Designing a nanobody against an archaeal UPF0033 protein

How does a binder grip an exposed strand whose backbone needs hydrogen-bond partners and whose side chains mix charge with grease? That is the problem at this site, where a strand lies between a loop and a helix of the UPF0033 domain-containing protein from unclassified Candidatus Bathyarchaeota. The structures here are modeled, so every effect on binding is a prediction too.

Target: MGDTQSKENVLDVRGTICPYPQLKTKVVLDKLGPGENLKILLDDRESANNIRIVIDQLGDTILETTDEDEEITMLIQKSKRDFKSSLKMKLSE

Starting nanobody: QVQLVESGGGVVQAGGSLRLSCAASGSSHEPIKDAWYRQAPGNVRRLVAAIRTEGGGKNYEDSVRGRFTISRDNAENTVSLQMNSLKPEDTAIYYCNVEEYSPKLGITVLSWGQGTQVTVSS

This is the structural model for those sequences.
Amino acid sequence: MGDTQSKENVLDVRGTICPYPQLKTKVVLDKLGPGENLKILLDDRESANNIRIVIDQLGDTILETTDEDEEITMLIQKSKRDFKSSLKMKLSE
Amino acid sequence: QVQLVESGGGVVQAGGSLRLSCAASGSSHEPIKDAWYRQAPGNVRRLVAAIRTEGGGKNYEDSVRGRFTISRDNAENTVSLQMNSLKPEDTAIYYCNVEEYSPKLGITVLSWGQGTQVTVSS
């Protein structure tokens, strides 16, 4: 018996080409709240690698990646830190 | 976030019937499709049946085809699964799944119910 309802945010960029997958991923992550997850559906390893680089640069977290014959799923968690608060603190020092 | 209320599970003898229902409320996204999944102990969650909101197209797992019927009441925003000729191998936790599109975010949002137990005794 299940004990709670759950939600998944899914971005499907299969069938698209560079640079759309990584650009769309960044746009969606910018709109998500801290700690929210995004599952990304991909169909090529180059797009997955490009997204991985962008995620590392943004400071977000890759929780899981699966690859079954280029049916690729990436699970990303948006950073829990408030970037604007962190930047404000640095500037006021 | 959509709220899901699942009902209709329980214990039934082989050959019997059950009807599962899942009522959705509070959605602000565009509906795409509703589905029922099931998970037996030690197994992954698997699709049982799905119905598209637009057009009403239906899809069934092979092992339930002809025995189970998925339907949707658009006025009540409810998806149902009529399960006939039940077998012990249908024993599982059944999960309602609601798929919607968020035009604001440009993503799909999947909502899962808490699950309801179906037990078929021989």

Numbering is sequential along each chain, rather than by an antibody scheme. The binder's T108 and L110, in CDR3, and its framework residue W112 pair backbone to backbone with target V10, E8 and S6, respectively. Binder V2, L4 and Q114 meet the target's N-terminal loop.

Each step changes the binder and is compared with the incumbent, the best design so far. Changes carry forward only when they make a new incumbent.

What do L105D, I107W and T108Q do together in CDR3?

Result: A large predicted loss. Binder L105 rests against target K31, and I107 nestles among target N9, V10, L11 and V28, but the variant cannot be placed reliably. Tryptophan may crowd that mostly nonpolar patch, though any of the changes could be responsible.

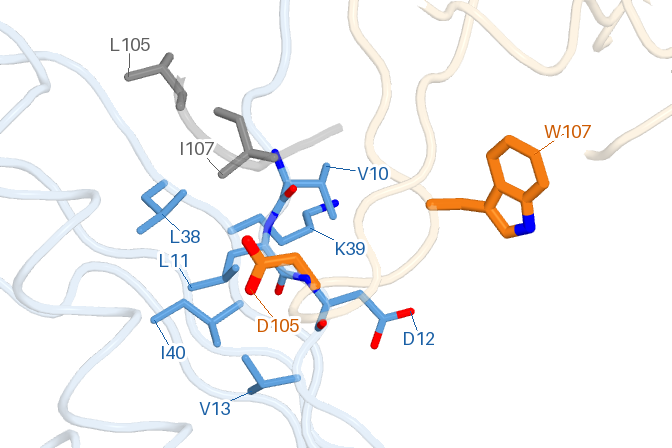
I107W and L105D overlaid on the earlier pose near target V10, L11 and L38, with old side chains gray, new ones orange and target residues blue. In every panel, a dashed line is a polar contact in that particular model; the discussion ignores those that don't recur across predictions.

What if the changes are L105Y, I107L and L110F?

Result: These are predicted to weaken binding greatly. Binder L110 lies against target E8 and V10; with the substitutions, the pose becomes uncertain. All three positions stay largely hydrophobic, so shape may matter as well as greasiness.

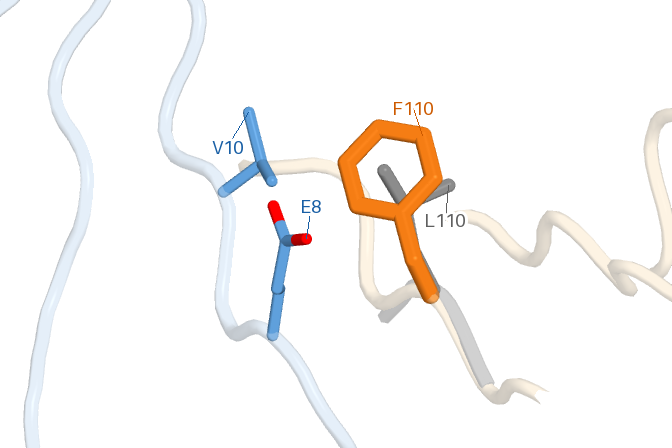
L110F overlaid on the earlier pose, beside target E8 and V10.

How does I107Q fare alone?

Result: It is far less likely to bind, by the model. Isoleucine's contacts with target V10, L11 and V28 give way to no dependable arrangement. A polar amide probably sheds water there without finding good partners in return.

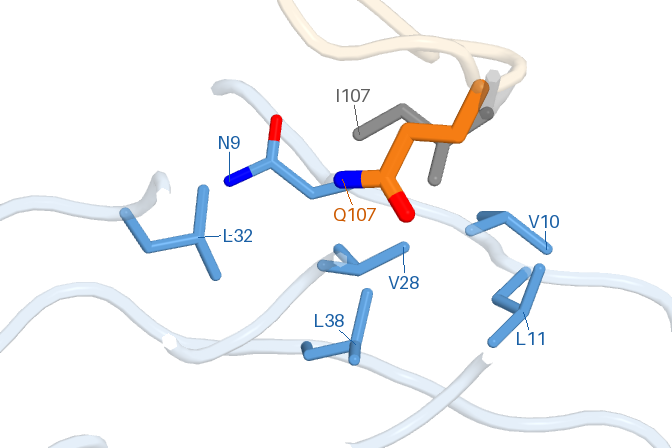
I107Q overlaid on the earlier pose, among target N9, V10, L11 and V28.

Next come L105Y, G106D and V109N. What follows?

Result: The trio is expected to reduce affinity sharply. Binder G106 grazes target L11 and K24, while V109 leans on target K7. Aspartate could in principle pair with lysine, but no trustworthy complex emerges to show it.

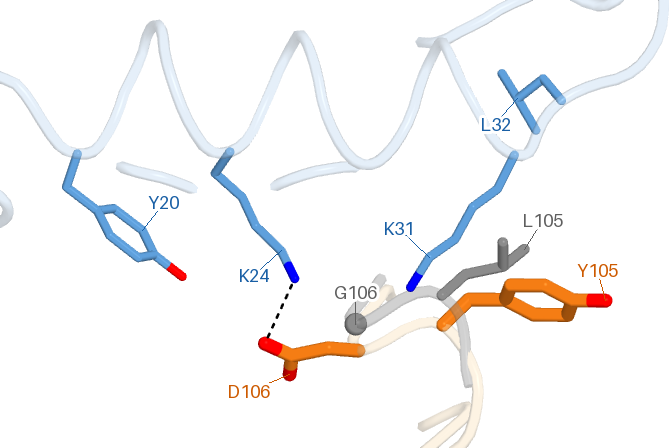
L105Y and G106D, with target Y20, K24, K31 and L32.

What about I107M, T108V and L110Y?

Result: The predicted loss is large, and the binder's placement is unresolved. Flexible methionine replaces branched isoleucine at the target's nonpolar patch, and both CDR3 residues that pair with the strand change, so the effects cannot be separated.

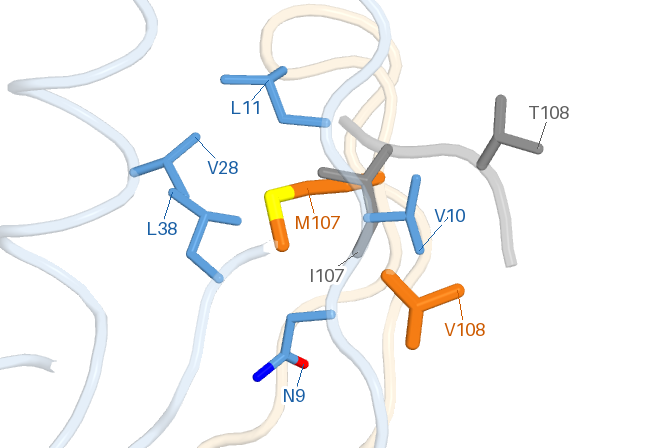
I107M and T108V, near target V10, L11 and V28.

Suppose the same positions become I107V, T108L and L110H?

Result: This is predicted to diminish binding severely, leaving no credible pose. Valine may underfill the space beside target L11 and V28, and histidine brings polarity to where leucine meets target V10.

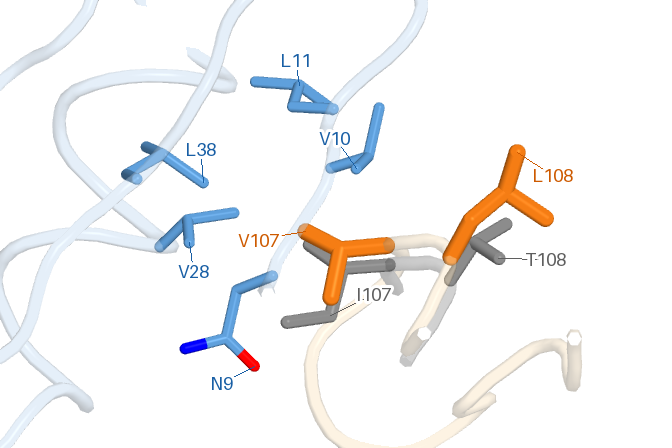
I107V and T108L, near target N9, V10, L11 and V28.

What happens with T108V by itself?

Result: A large predicted loss follows. Threonine's backbone bonds to target V10, and valine could do likewise, yet the pose is unreliable. The swap trades a hydroxyl for a methyl of similar size, suggesting that the hydroxyl matters in a way the contacts do not reveal.

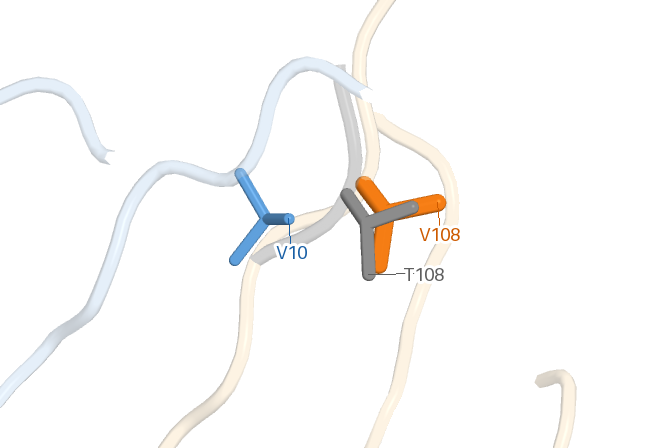
T108V beside target V10.

And V109H alone?

Result: By the model, this variant is much less likely to bind. Valine sits against target K7, whereas histidine yields no settled complex. Valine is nonpolar and branches next to the backbone, which favors strand geometry; histidine may forfeit both advantages.

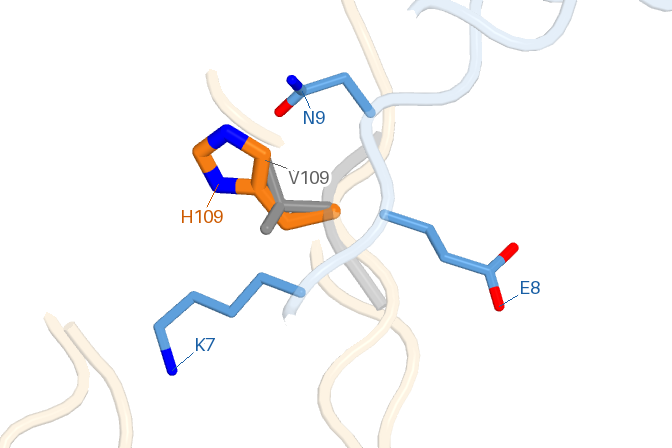
V109H beside target K7, E8 and N9.

Where do L105W, G106A and T108P lead?

Result: They are expected to reduce affinity greatly, and the docking is uncertain. Proline lacks the backbone NH that threonine can offer in pairing with target V10. The added bulk near target K31 and K24 may also contribute.

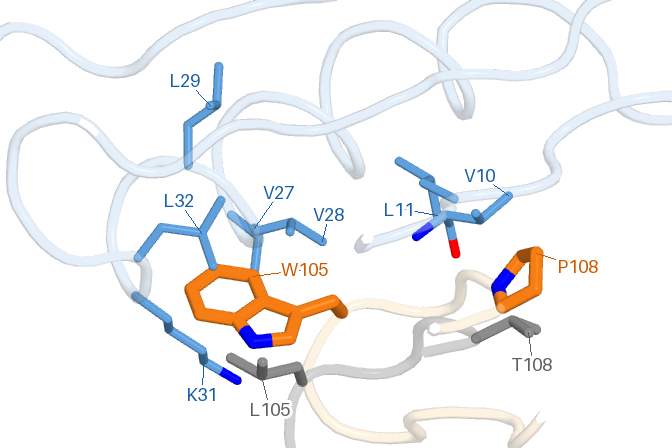
L105W and T108P overlaid on the earlier pose, with target V10, V28 and K31.

What would L105Y, I107V and L110T bring?

Result: They bring a steep predicted loss. Shorter side chains at binder 107 and 110 would cover less of target V10 and its neighbors. Without a dependable pose, that remains an inference, and tyrosine's part is unknown.

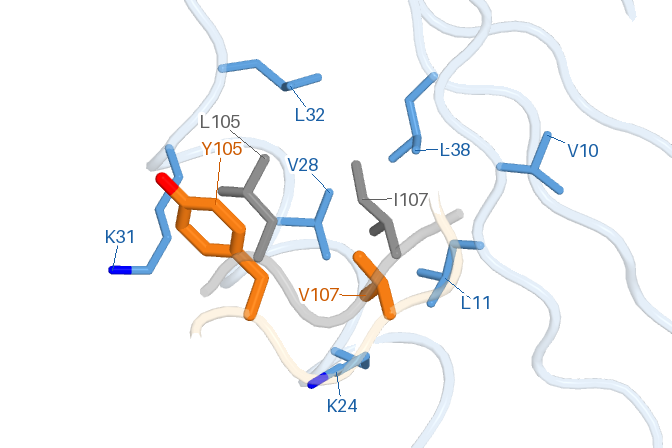
I107V and L105Y, with target V10, L11, V28 and K31.

Consider K104E, V109Y and L110H. Which way does binding move?

Result: The set is predicted to weaken binding drastically. Binder K104 has a backbone hydrogen bond to target K31. Glutamate might complement that lysine, but it arrives with two rings replacing aliphatic residues along the strand, and no clear pose is found.

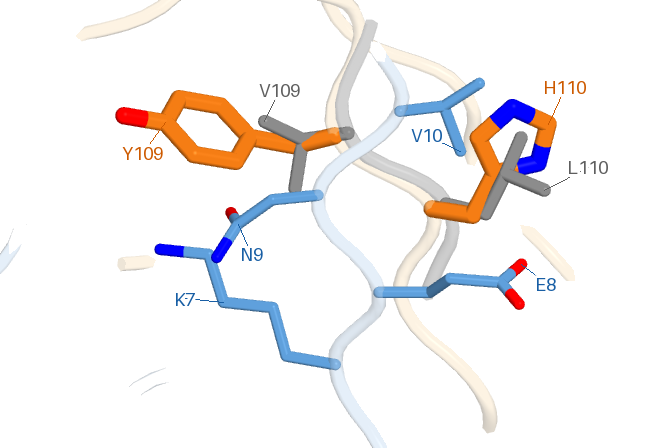
L110H and V109Y along target K7, E8, N9 and V10.

How do Y101W, P103S and V109I compare?

Result: They are predicted to boost binding, and this design becomes the incumbent. Binder 101 and 103 make no lasting target contact before or after. I109 keeps valine's contact with target K7, and its branching, while adding a carbon. It may fit the lysine's hydrocarbon stem better, or the other changes may reshape CDR3; none can take sole credit.

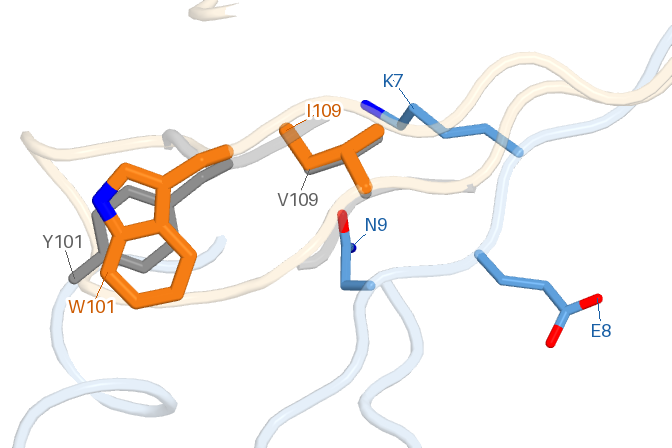
V109I and Y101W, with target K7, E8 and N9.

From this incumbent, what do L105Y, G106E and I109K do?

Result: A large predicted loss, with the binder's position in doubt. Lysine replaces the isoleucine against target K7, inviting repulsion, while glutamate removes glycine's backbone freedom near target L11 and K24.

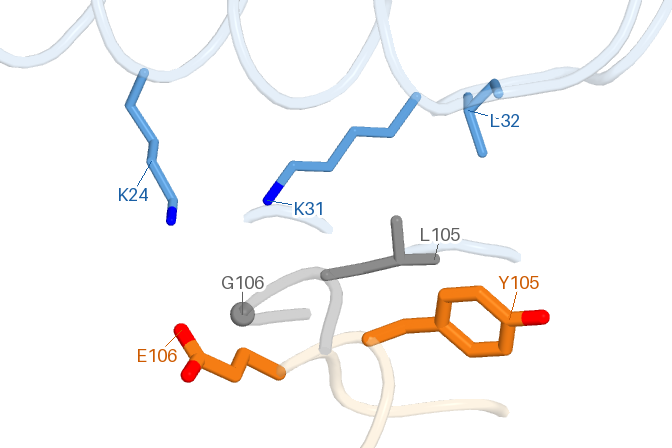
L105Y and G106E overlaid on the earlier pose, near target K24, K31 and L32.

What of G106Y, T108M and S111L?

Result: These are expected to reduce affinity heavily. Binder G106 only skims the target, as S111 does at target S6. Larger side chains might extend those contacts, but no reliable complex forms, and threonine's hydroxyl is gone as well.

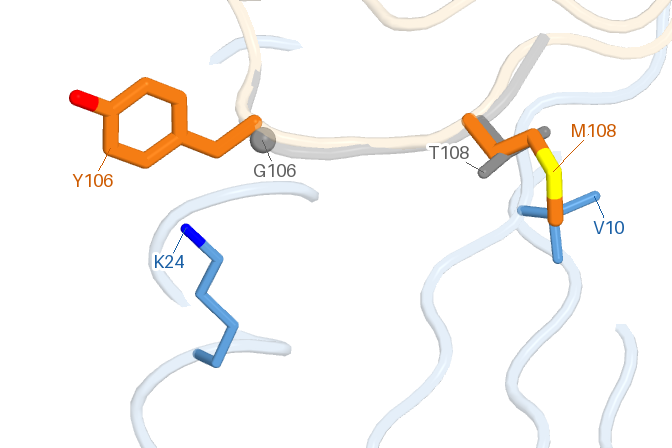
T108M and G106Y, with target V10 and K24.

What does S102D do to the CDR3 loop's prospects?

Result: It is predicted to strengthen binding and joins the incumbent. Neither serine nor aspartate holds a steady target contact, and binder K104 loses its backbone hydrogen bond to target K31, so the contacts do not explain the gain. Aspartate may steady the loop or favor the target's lysines from a distance.

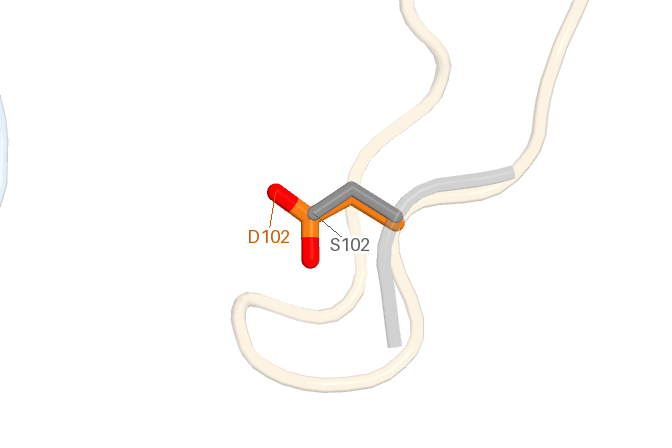
S102D, with no target residue close enough to draw.

How does T108V behave in this new background?

Result: It is predicted to diminish binding substantially. Valine retains the backbone pairing with target V10. Elsewhere, binder Q114 gains contact with target D3, while binder V2 loses its backbone hydrogen bond to target Q5. Keeping the pairing at 108 is evidently not enough.

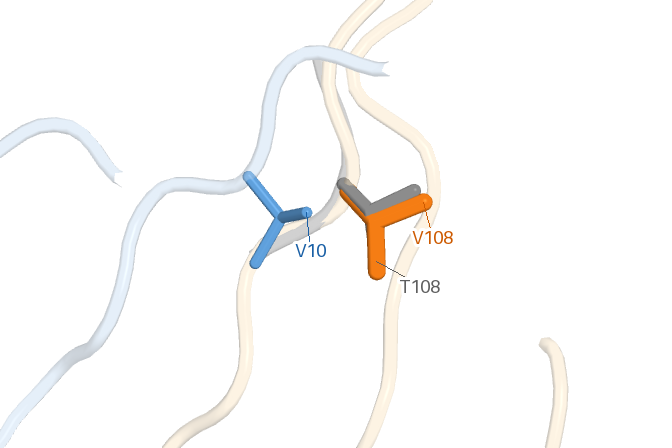
T108V next to target V10.

What follows from P31M in CDR1 with T108F and L110N?

Result: The design is far less likely to bind, by the model, and adopts a different pose. F108 leaves target V10 to lie against N49 and R52, with a backbone hydrogen bond to N49. N110 gives up target E8 and V10 and merely brushes I62. Binder 31 has no steady contact either way. The new contacts apparently cannot replace the strand pairing.

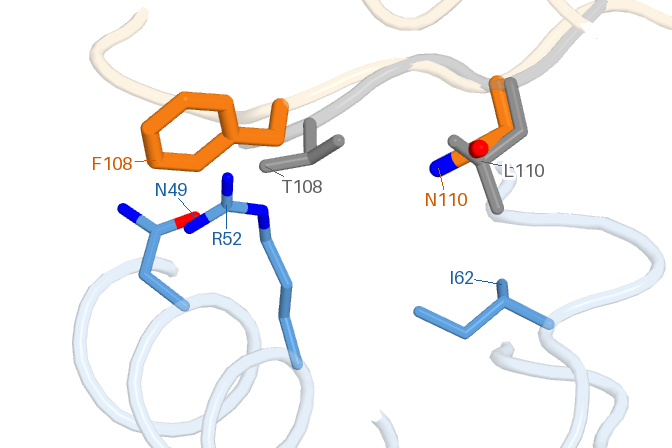
T108F and L110N near target N49, R52 and I62, with the old binder overlaid on the new pose.

What does S28E in CDR1 do?

Result: Predicted binding is essentially unchanged, and the incumbent stays. Neither side chain engages the target consistently, so the added charge probably faces solvent.

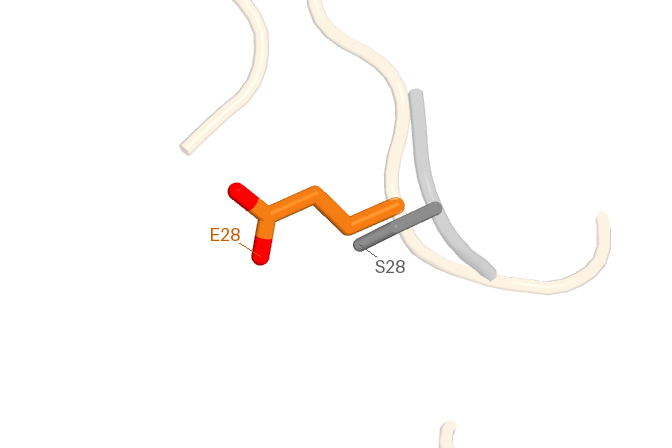
S28E, with no target residue near enough to show.

The best design overall carries Y101W, S102D, P103S and V109I. It represents a large predicted gain over the start, and its interface is modeled with confidence.

Final nanobody: QVQLVESGGGVVQAGGSLRLSCAASGSSHEPIKDAWYRQAPGNVRRLVAAIRTEGGGKNYEDSVRGRFTISRDNAENTVSLQMNSLKPEDTAIYYCNVEEWDSKLGITILSWGQGTQVTVSS

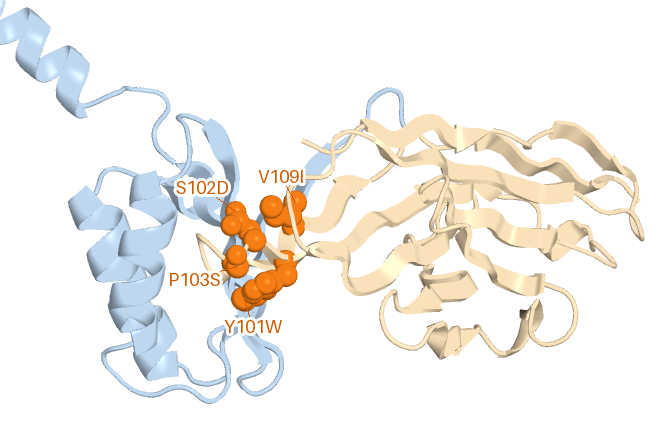
The final complex, with the target pale blue, the binder pale orange and side chains that differ from the start as orange spheres.

What, then, does this target want? The predictions favor a binder that extends its strand, with T108, L110 and W112 pairing to target V10, E8 and S6, and W112 also hydrogen-bonding to E8. Binder V2 and L4 add backbone hydrogen bonds to target Q5, and Q114 rests on T4. At the helix, binder L105 contacts target K31 and makes a backbone hydrogen bond to K24.

For the binder's side chains, the predictions favor isoleucine at 107 on the nonpolar patch, threonine at 108, and a branched aliphatic residue at 109 against target K7. L105, G106 and L110 look worth keeping, although they were changed only in combinations. Aspartate is favored at 102, away from direct contact. The clearest things to avoid are a polar amide at 107, valine at 108 and histidine at 109, each a large predicted loss on its own.